The starting design is a 65-residue minibinder of three helices, set against a single-stranded DNA-binding protein from Bacteroidales. Its first helix lies across the target's strands, while the other two helices and the loop between them touch the edges of the site. Every structure and binding effect described here is a computational prediction, not a measurement.

Target: MENWVNKVELRGNVGFDPKLISLEDGGSFIRFSLATNETFKNRKGELHEETVWHNIIAWNGKNIPDFSQIKKGSYLHVTGRIKSVQYQTKSGTERHTYEIIAVSIKLLDRESLE

Starting design: NLSEERREKAIAFFLMYQDFLEEYEDKITPEDFEMLEKEFQKAKSIKKMEKFMNVLEAFAEKLEQ

In silico complex, binder last:
């Protein structure tokens, strides 16, 4: 057992049609945004809605559905881990972002949530 | 099957390309975008990703003249 935990669990909707990237050795990944739409009341009792966007990367694998099943609007349950990704822009500027690397993705039916 | 290093390079390559598109958004015509996407889809190995970087460099030089 590690002395650390890196675990994310999300349920939400795909915002854009995912981008598929294929490599010649048979590996492939998709990247998409996942929206979690949260409703809550503030301290004044006023109803608020907040949308949070998450960047998801998923490699093909046994707990990841066929990428063709993941489309704009798809309702997903995602588990994964946060990964810090550093890269340089074409102009040489160093950029840093956090991506969620999916470990498991399940396609959900909104009617089955009850 | 892919080494962790290759996976990280592929992700970084994709993110760099997305940043390029955003940076040059005002100067990229629909025809240019279609050409870039076509060339990007060929970049399925580290060696081919390096070739695509040359395509991006040439394209950027053309825009900055």
């Amino acid at each position: 057992m590690e002395n650390w935990v890196n675990k994310v669990e999300l349920r939400g909707n795909v915002g854009f049609d995912p981008k598929l990237i294929s490599l010649e050795d048979g590996g492939s990944f998709i990247r998409f945004s996942l929206a979690t739409n949260e409703t809550f009341k503030n301290r004044k009792g006023e109803l608020h809605e907040e949308t949070v966007w998450h960047n998801i990367i998923a490699w093909n694998g046994k707990n990841i559905p066929d990428f063709s099943q993941i489309k704009k609007g798809s309702y997903l349950h995602v588990t994964g881990r946060i990964k810090s990704v550093q890269y340089q822009t074409k102009s040489g500027t160093e950029r840093h972002t956090y991506e969620i690397i999916a470990v498991s993705i399940k396609l959900l039916d909104r009617e089955s949530l009850e | 099957n892919l080494s962790e290093e290759r996976r990280e390079k592929a992700i970084a390559f994709f993110l760099m390309y997305q940043d390029f598109l955003e940076e040059y958004e005002d100067k990229i015509t629909p025809e240019d975008f279609e050409m870039l996407e076509k060339e990007f889809q060929k970049a399925k190995s580290i060696k081919k990703m390096e070739k695509f970087m040359n395509v991006l460099e040439a394209f950027a030089e053309k825009l900055e003249q």

On the first helix, binder Ile11 rests on target Phe29, Ile57, Trp59 and Val85. Binder Phe14 meets target Lys19, Ile21, Phe29 and Arg31, and binder Leu15 meets target Arg31, Val85 and Tyr87. Each trial makes substitutions in the baseline, the best binder so far.

## Trial 1

What is the binding verdict on F14L, L15Y and M16Q?

Result: Favorable, with stronger binding predicted. Binder Leu14 keeps the phenylalanine's partners. Tyr15 preserves the leucine's packing and adds hydrogen bonds to target Asn55 and Glu99. Binder Gln16 trades target Thr89 for packing on Tyr87 and a hydrogen bond to the Gln88 backbone. The new polar bonds plausibly help, though no substitution is tested alone. All three enter the baseline.

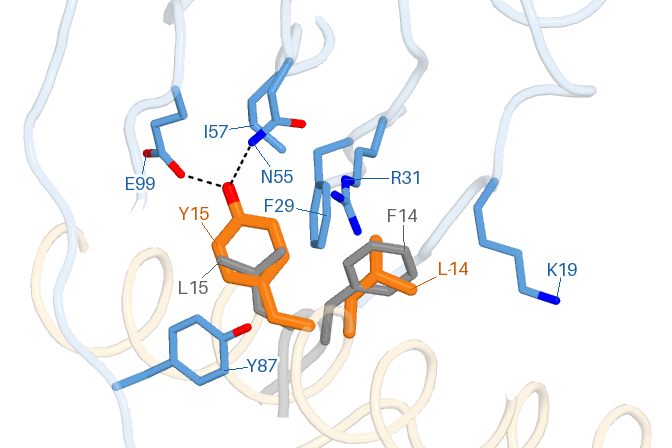
L15Y and F14L near target Phe29, Arg31, Asn55 and Glu99, with old side chains gray, new ones orange and target residues blue. In every panel, a dashed line is a polar contact in that particular model; only those that persist from model to model count as bonds in the text.

## Trial 2

Are Y15F, Q18M and S45P bad news for binding?

Result: Yes, predicted binding is far weaker. Lacking a hydroxyl, binder Phe15 loses both hydrogen bonds, and Met18 gives up the glutamine's bond to target Arg31. Binder Pro45 still touches target Glu24, but its neighbor Lys44 loses a backbone hydrogen bond to that residue. Packing seems a poor replacement for these bonds. The baseline stays.

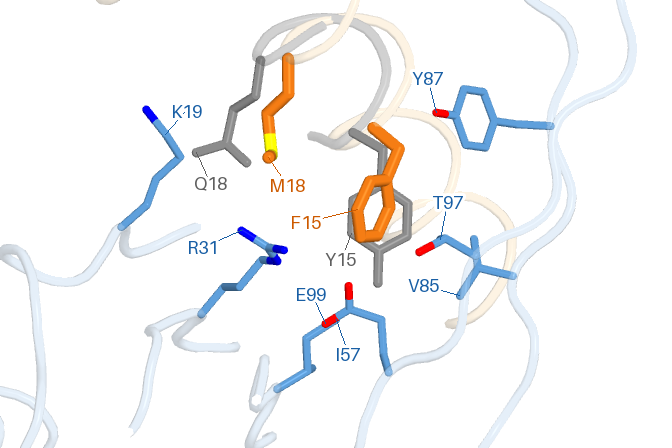
Y15F and Q18M near target Arg31, Tyr87 and Glu99.

## Trial 3

Does the variant with R7K, Q18E and S45T retain less affinity than the baseline?

Result: No, its predicted affinity is about the same. Binder Lys7 and Thr45 keep their predecessors' contacts with target Trp59 and Glu24, respectively. Binder Glu18 turns a hydrogen bond with target Arg31 into a salt bridge, with no evident net gain. None is carried forward.

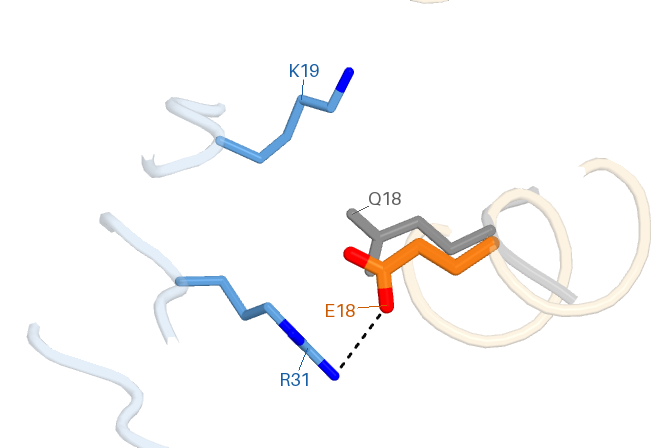
Q18E beside target Lys19 and Arg31.

## Trial 4

What is the verdict on E8D and A60V?

Result: Unfavorable, with weaker binding predicted. The shorter binder Asp8 keeps the salt bridge to target Lys83 but no longer packs against it. Binder Val60 touches target Lys90, as alanine did. Binder Tyr15 also loses its bond to target Asn55, so either loss could matter. Both substitutions are dropped.

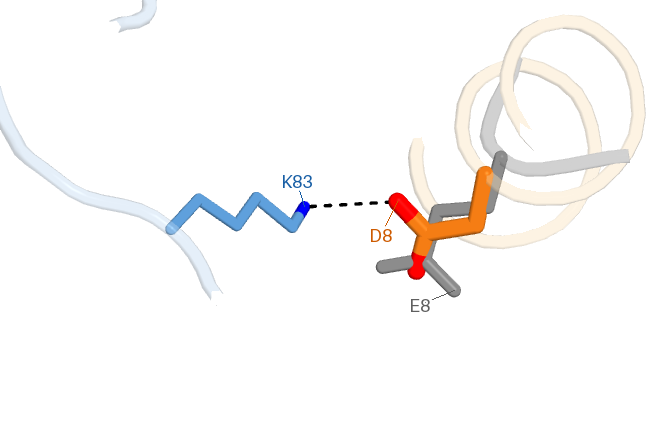
E8D beside target Lys83.

## Trial 5

Do L14F, F20L and K48P spell trouble for binding?

Result: Yes, modelled binding falls sharply. Binder Phe14 misses target Phe29, Leu20 loses target Lys90, and Pro48 cannot keep lysine's salt bridge to target Glu24. Binder Tyr15 and Gln18 also lose hydrogen bonds. Proline may disturb the third helix, but the cause is not isolated. The baseline stands.

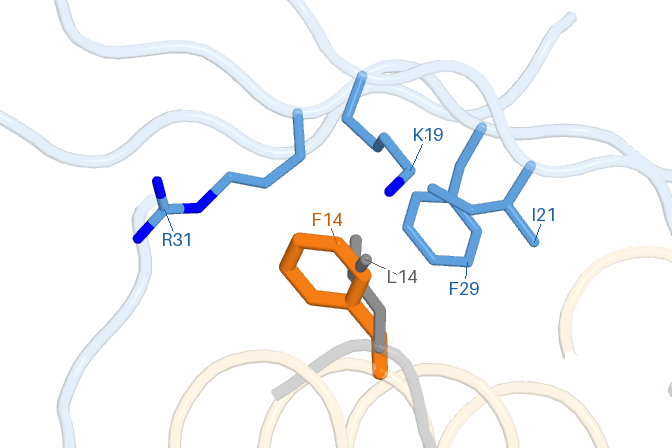
L14F among target Lys19, Ile21, Phe29 and Arg31.

## Trial 6

Do L14I, F20Y and A60Y leave less affinity than the baseline has?

Result: Yes, far less is predicted. Binder Ile14 loses target Ile21 and Phe29, perhaps because it branches closer to the backbone than leucine. Binder Tyr20 stays on target Lys90, while Tyr60 leaves it. Binder Ala10 and Ile11 also lose hydrophobic contacts, suggesting that the helix shifts. None is kept.

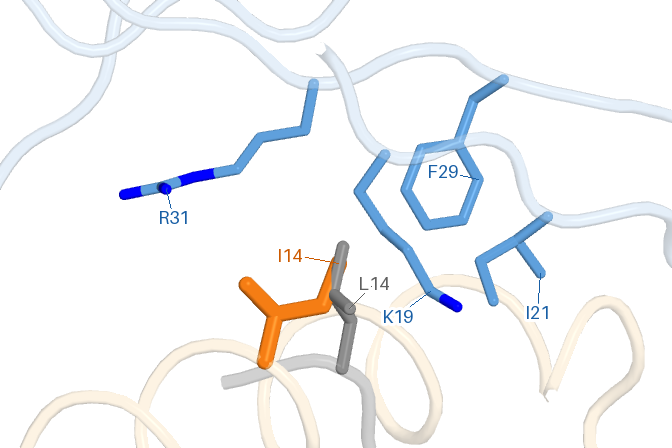
L14I among target Lys19, Ile21, Phe29 and Arg31.

## Trial 7

What is the binding verdict on I11V and A12I?

Result: Favorable, as predicted binding strengthens. The smaller binder Val11 still reaches target Phe29, Ile57 and Trp59. Binder Ile12 rests against target Tyr87, which alanine only grazed, and binder Tyr15 gains target Ile57. Together, the pair probably fits this hydrophobic surface more closely. Both join the baseline.

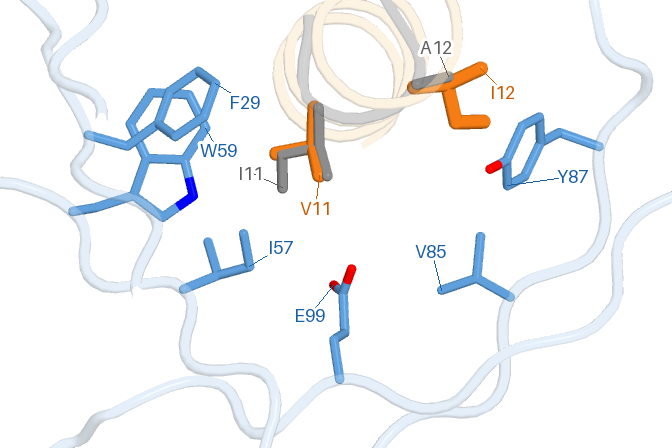
I11V and A12I near target Phe29, Ile57, Trp59 and Tyr87.

## Trial 8

Are R6D and Q18E bad news for binding?

Result: No, they are neither good nor bad in the prediction. Binder Asp6 forfeits arginine's salt bridge to target Asp25, while binder Glu18 again forms one with target Arg31. The changes may offset each other, or both may matter little. Neither is kept.

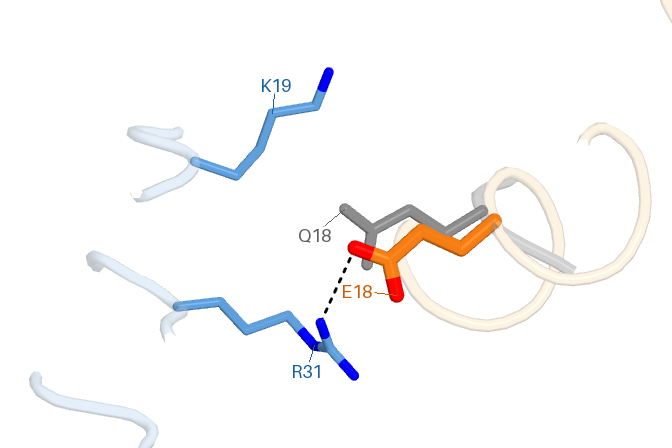
Q18E next to target Lys19 and Arg31.

## Trial 9

Does the variant with R6L, E8A and S45L hold less affinity than the baseline?

Result: Yes, computed affinity is much lower. Binder Leu6 only brushes target Asp25, though binder Ser3 and Arg7 take up that partner. Binder Ala8 loses target Lys83 entirely. Binder Leu45 still touches target Glu24, but binder Lys44 loses its backbone bond there and some packing. Since Trial 8 tolerated losing Arg6, the other losses look likelier causes. The baseline stays.

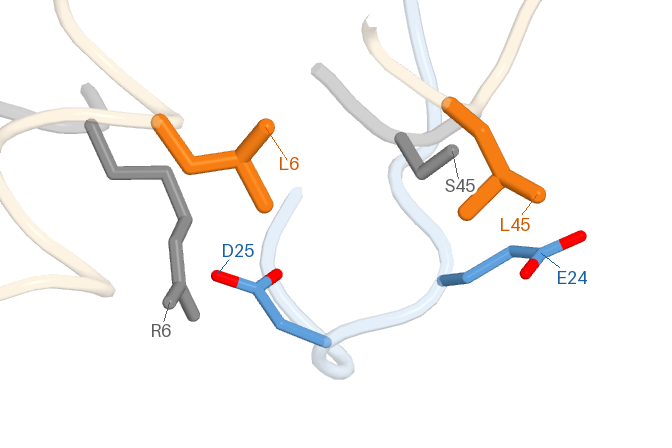
S45L and R6L beside target Glu24 and Asp25.

## Trial 10

What is the verdict on L2F, L14R and N54K?

Result: Unfavorable, with far weaker binding predicted. Neither binder Phe2 nor Lys54 makes steady contact, and their predecessors contributed little or none. Binder Arg14 keeps target Ile21 and Phe29 but loses packing on Lys19 and Arg31. Its positive charge lies close to target Arg31, making repulsion a likely explanation. All three are dropped.

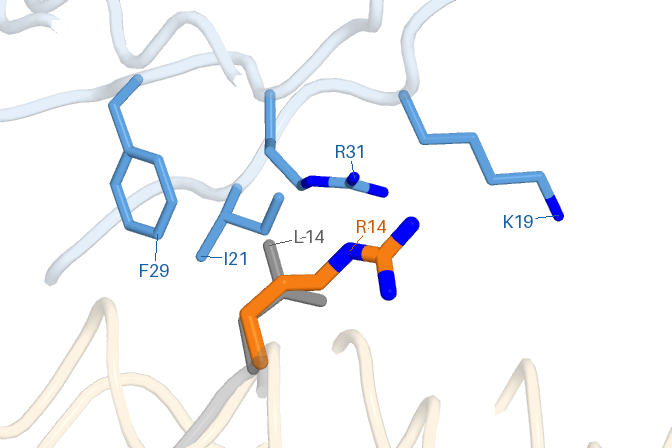
L14R among target Lys19, Ile21, Phe29 and Arg31.

## Trial 11

Do L2H, E8M and Y15M harm binding?

Result: Yes, binding is expected to weaken. Binder position 2 remains out of steady contact. Binder Met8 packs against target Lys83 and Val85 but has no charge for the salt bridge. Binder Met15 packs broadly yet lacks tyrosine's bonds to target Asn55 and Glu99. Greasy contacts again seem not to repay lost polar ones. The baseline stands.

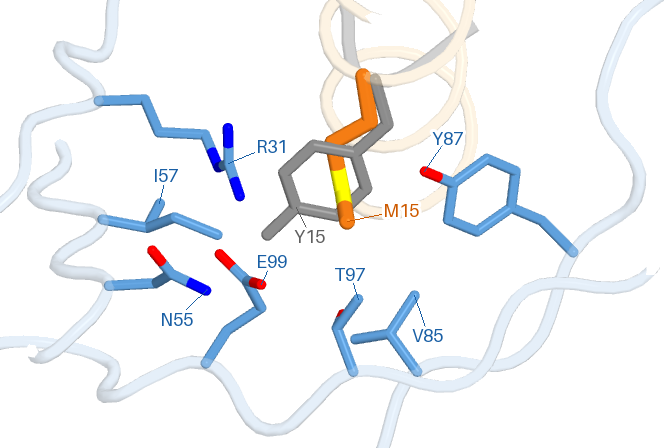
Y15M near target Arg31, Asn55, Tyr87 and Glu99.

## Trial 12

Do L14A and M53E leave less affinity than the baseline has?

Result: Yes, predicted affinity drops steeply. Of leucine's four partners, binder Ala14 reaches only target Phe29, and neighboring Tyr15 loses target Asn55 and Ile57. Binder Glu53 adds a salt bridge to its packing on target Lys90, apparently too little to offset the underfilled site. Neither is kept.

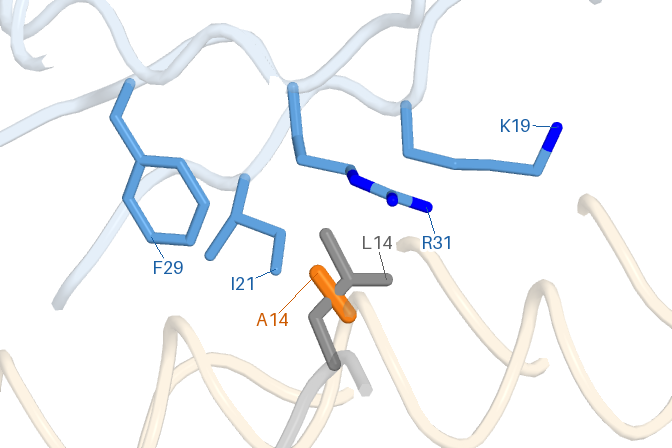
L14A among target Lys19, Ile21, Phe29 and Arg31.

## Trial 13

What is the binding verdict on L14F, Y15L and Q16E?

Result: Unfavorable, with weaker binding modelled. Binder Phe14 keeps all four partners, but Leu15 cannot hydrogen bond to target Asn55 or Glu99. Binder Glu16 stays on target Tyr87 and loses the Gln88 backbone bond, probably because glutamate lacks glutamine's hydrogen donor. Binder Glu8 and Gln18 lose polar contacts too. The baseline stays.

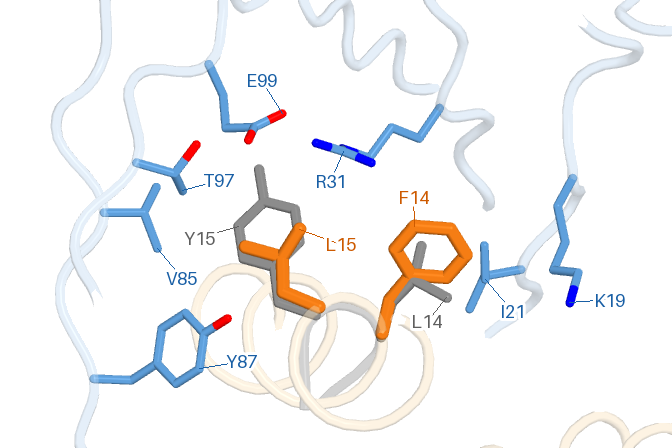
Y15L and L14F near target Ile21, Arg31, Tyr87 and Glu99.

## Trial 14

Are L2N, E37Q and F40M bad news for binding?

Result: No, predicted binding hardly changes. Binder Asn2, like leucine, has no steady partner. On the second helix, Gln37 loses the salt bridge to target Lys19, and Met40 keeps target Ile21 but not Lys19. This helix's hold on the lysine appears dispensable. None is carried forward.

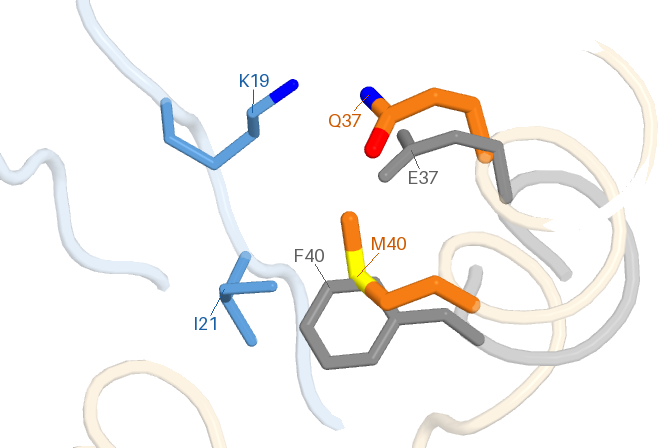
F40M and E37Q beside target Lys19 and Ile21.

## Trial 15

Does the variant with Q16R and E37Q retain less affinity than the baseline?

Result: No, computed affinity is about equal. Binder Arg16, a hydrogen donor like glutamine, preserves both the packing on target Tyr87 and the Gln88 backbone bond. Binder Gln37 again gives up target Lys19 without evident cost. The baseline is unchanged.

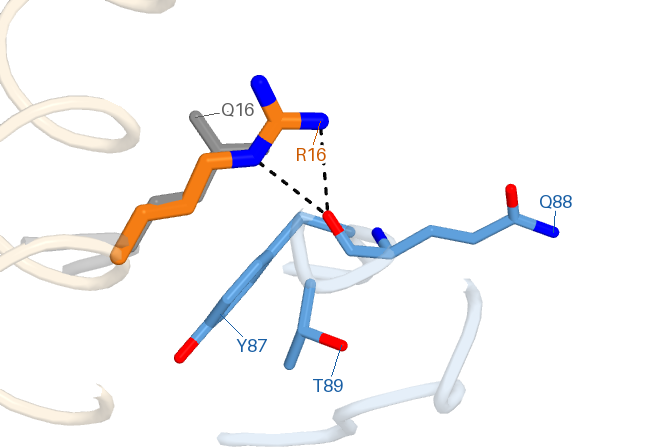
Q16R beside target Tyr87, Gln88 and Thr89.

## Trial 16

What is the verdict on R7W and Y15Q?

Result: Unfavorable, with much weaker binding predicted. Binder Trp7 spreads beyond target Trp59 onto Leu23 and Phe29, but binder Ala10, Val11 and Leu14 each lose a contact, possibly through crowding. Binder Gln15 hydrogen bonds to target Arg31 and Glu99 yet misses Asn55 and Ile57, so it may be an incomplete stand-in for tyrosine. Both are dropped.

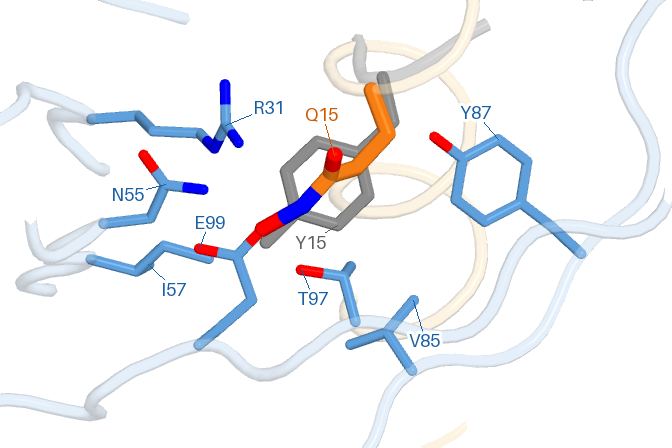
Y15Q near target Arg31, Asn55, Ile57 and Glu99.

## Trial 17

Do D19E and E23D harm binding?

Result: No, the prediction is about level. Binder Glu19 keeps the salt bridge to target Arg95 but loses its hydrogen bond and packing with Tyr87. The shorter binder Asp23 no longer bonds to target Ser91. These contacts seem to matter little, and neither substitution is kept.

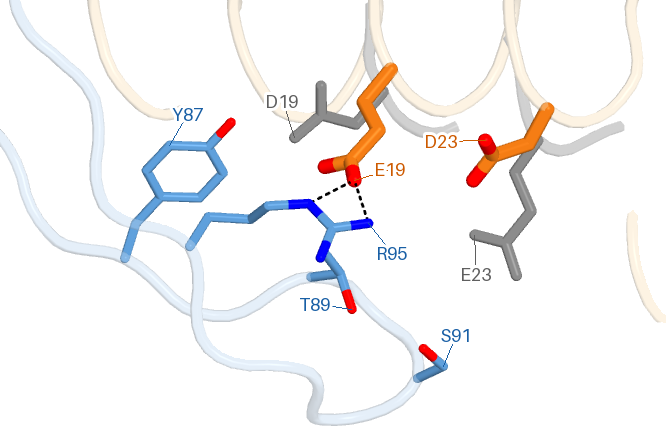
D19E and E23D near target Tyr87, Thr89, Ser91 and Arg95.

## What the predictions favor

The best design comes from Trial 7 and carries I11V, A12I, F14L, L15Y and M16Q. It is predicted to bind more strongly than the start, with a confidently modelled interface.

Final design: NLSEERREKAVIFLYQYQDFLEEYEDKITPEDFEMLEKEFQKAKSIKKMEKFMNVLEAFAEKLEQ

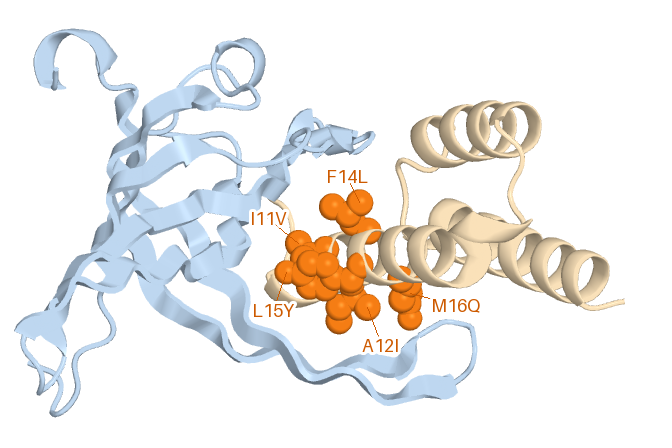
The final complex, with the target pale blue, the binder pale orange and side chains that differ from the start as orange spheres.

The binder's first helix carries the interface. The predictions favor compact hydrophobic side chains there: Val11 on target Phe29, Ile57 and Trp59, Ile12 on target Tyr87, and Leu14 between target Lys19, Ile21, Phe29 and Arg31. At binder position 15 they favor tyrosine, which both packs and hydrogen bonds to target Asn55 and Glu99. Position 16 suits a donor for the target's Gln88 backbone, either glutamine or arginine. Binder Glu8 on target Lys83 and binder Lys44's backbone bond to target Glu24 also look worth preserving, while binder positions 6 and 37 appear more forgiving.

The predictions argue against a tiny, positively charged or beta-branched residue at binder position 14, against replacing Tyr15, and against proline or leucine at position 45. Because substitutions always came in groups, these preferences remain inferences, firmest at positions 14 and 15, where every departure from leucine or tyrosine accompanies weaker predicted binding.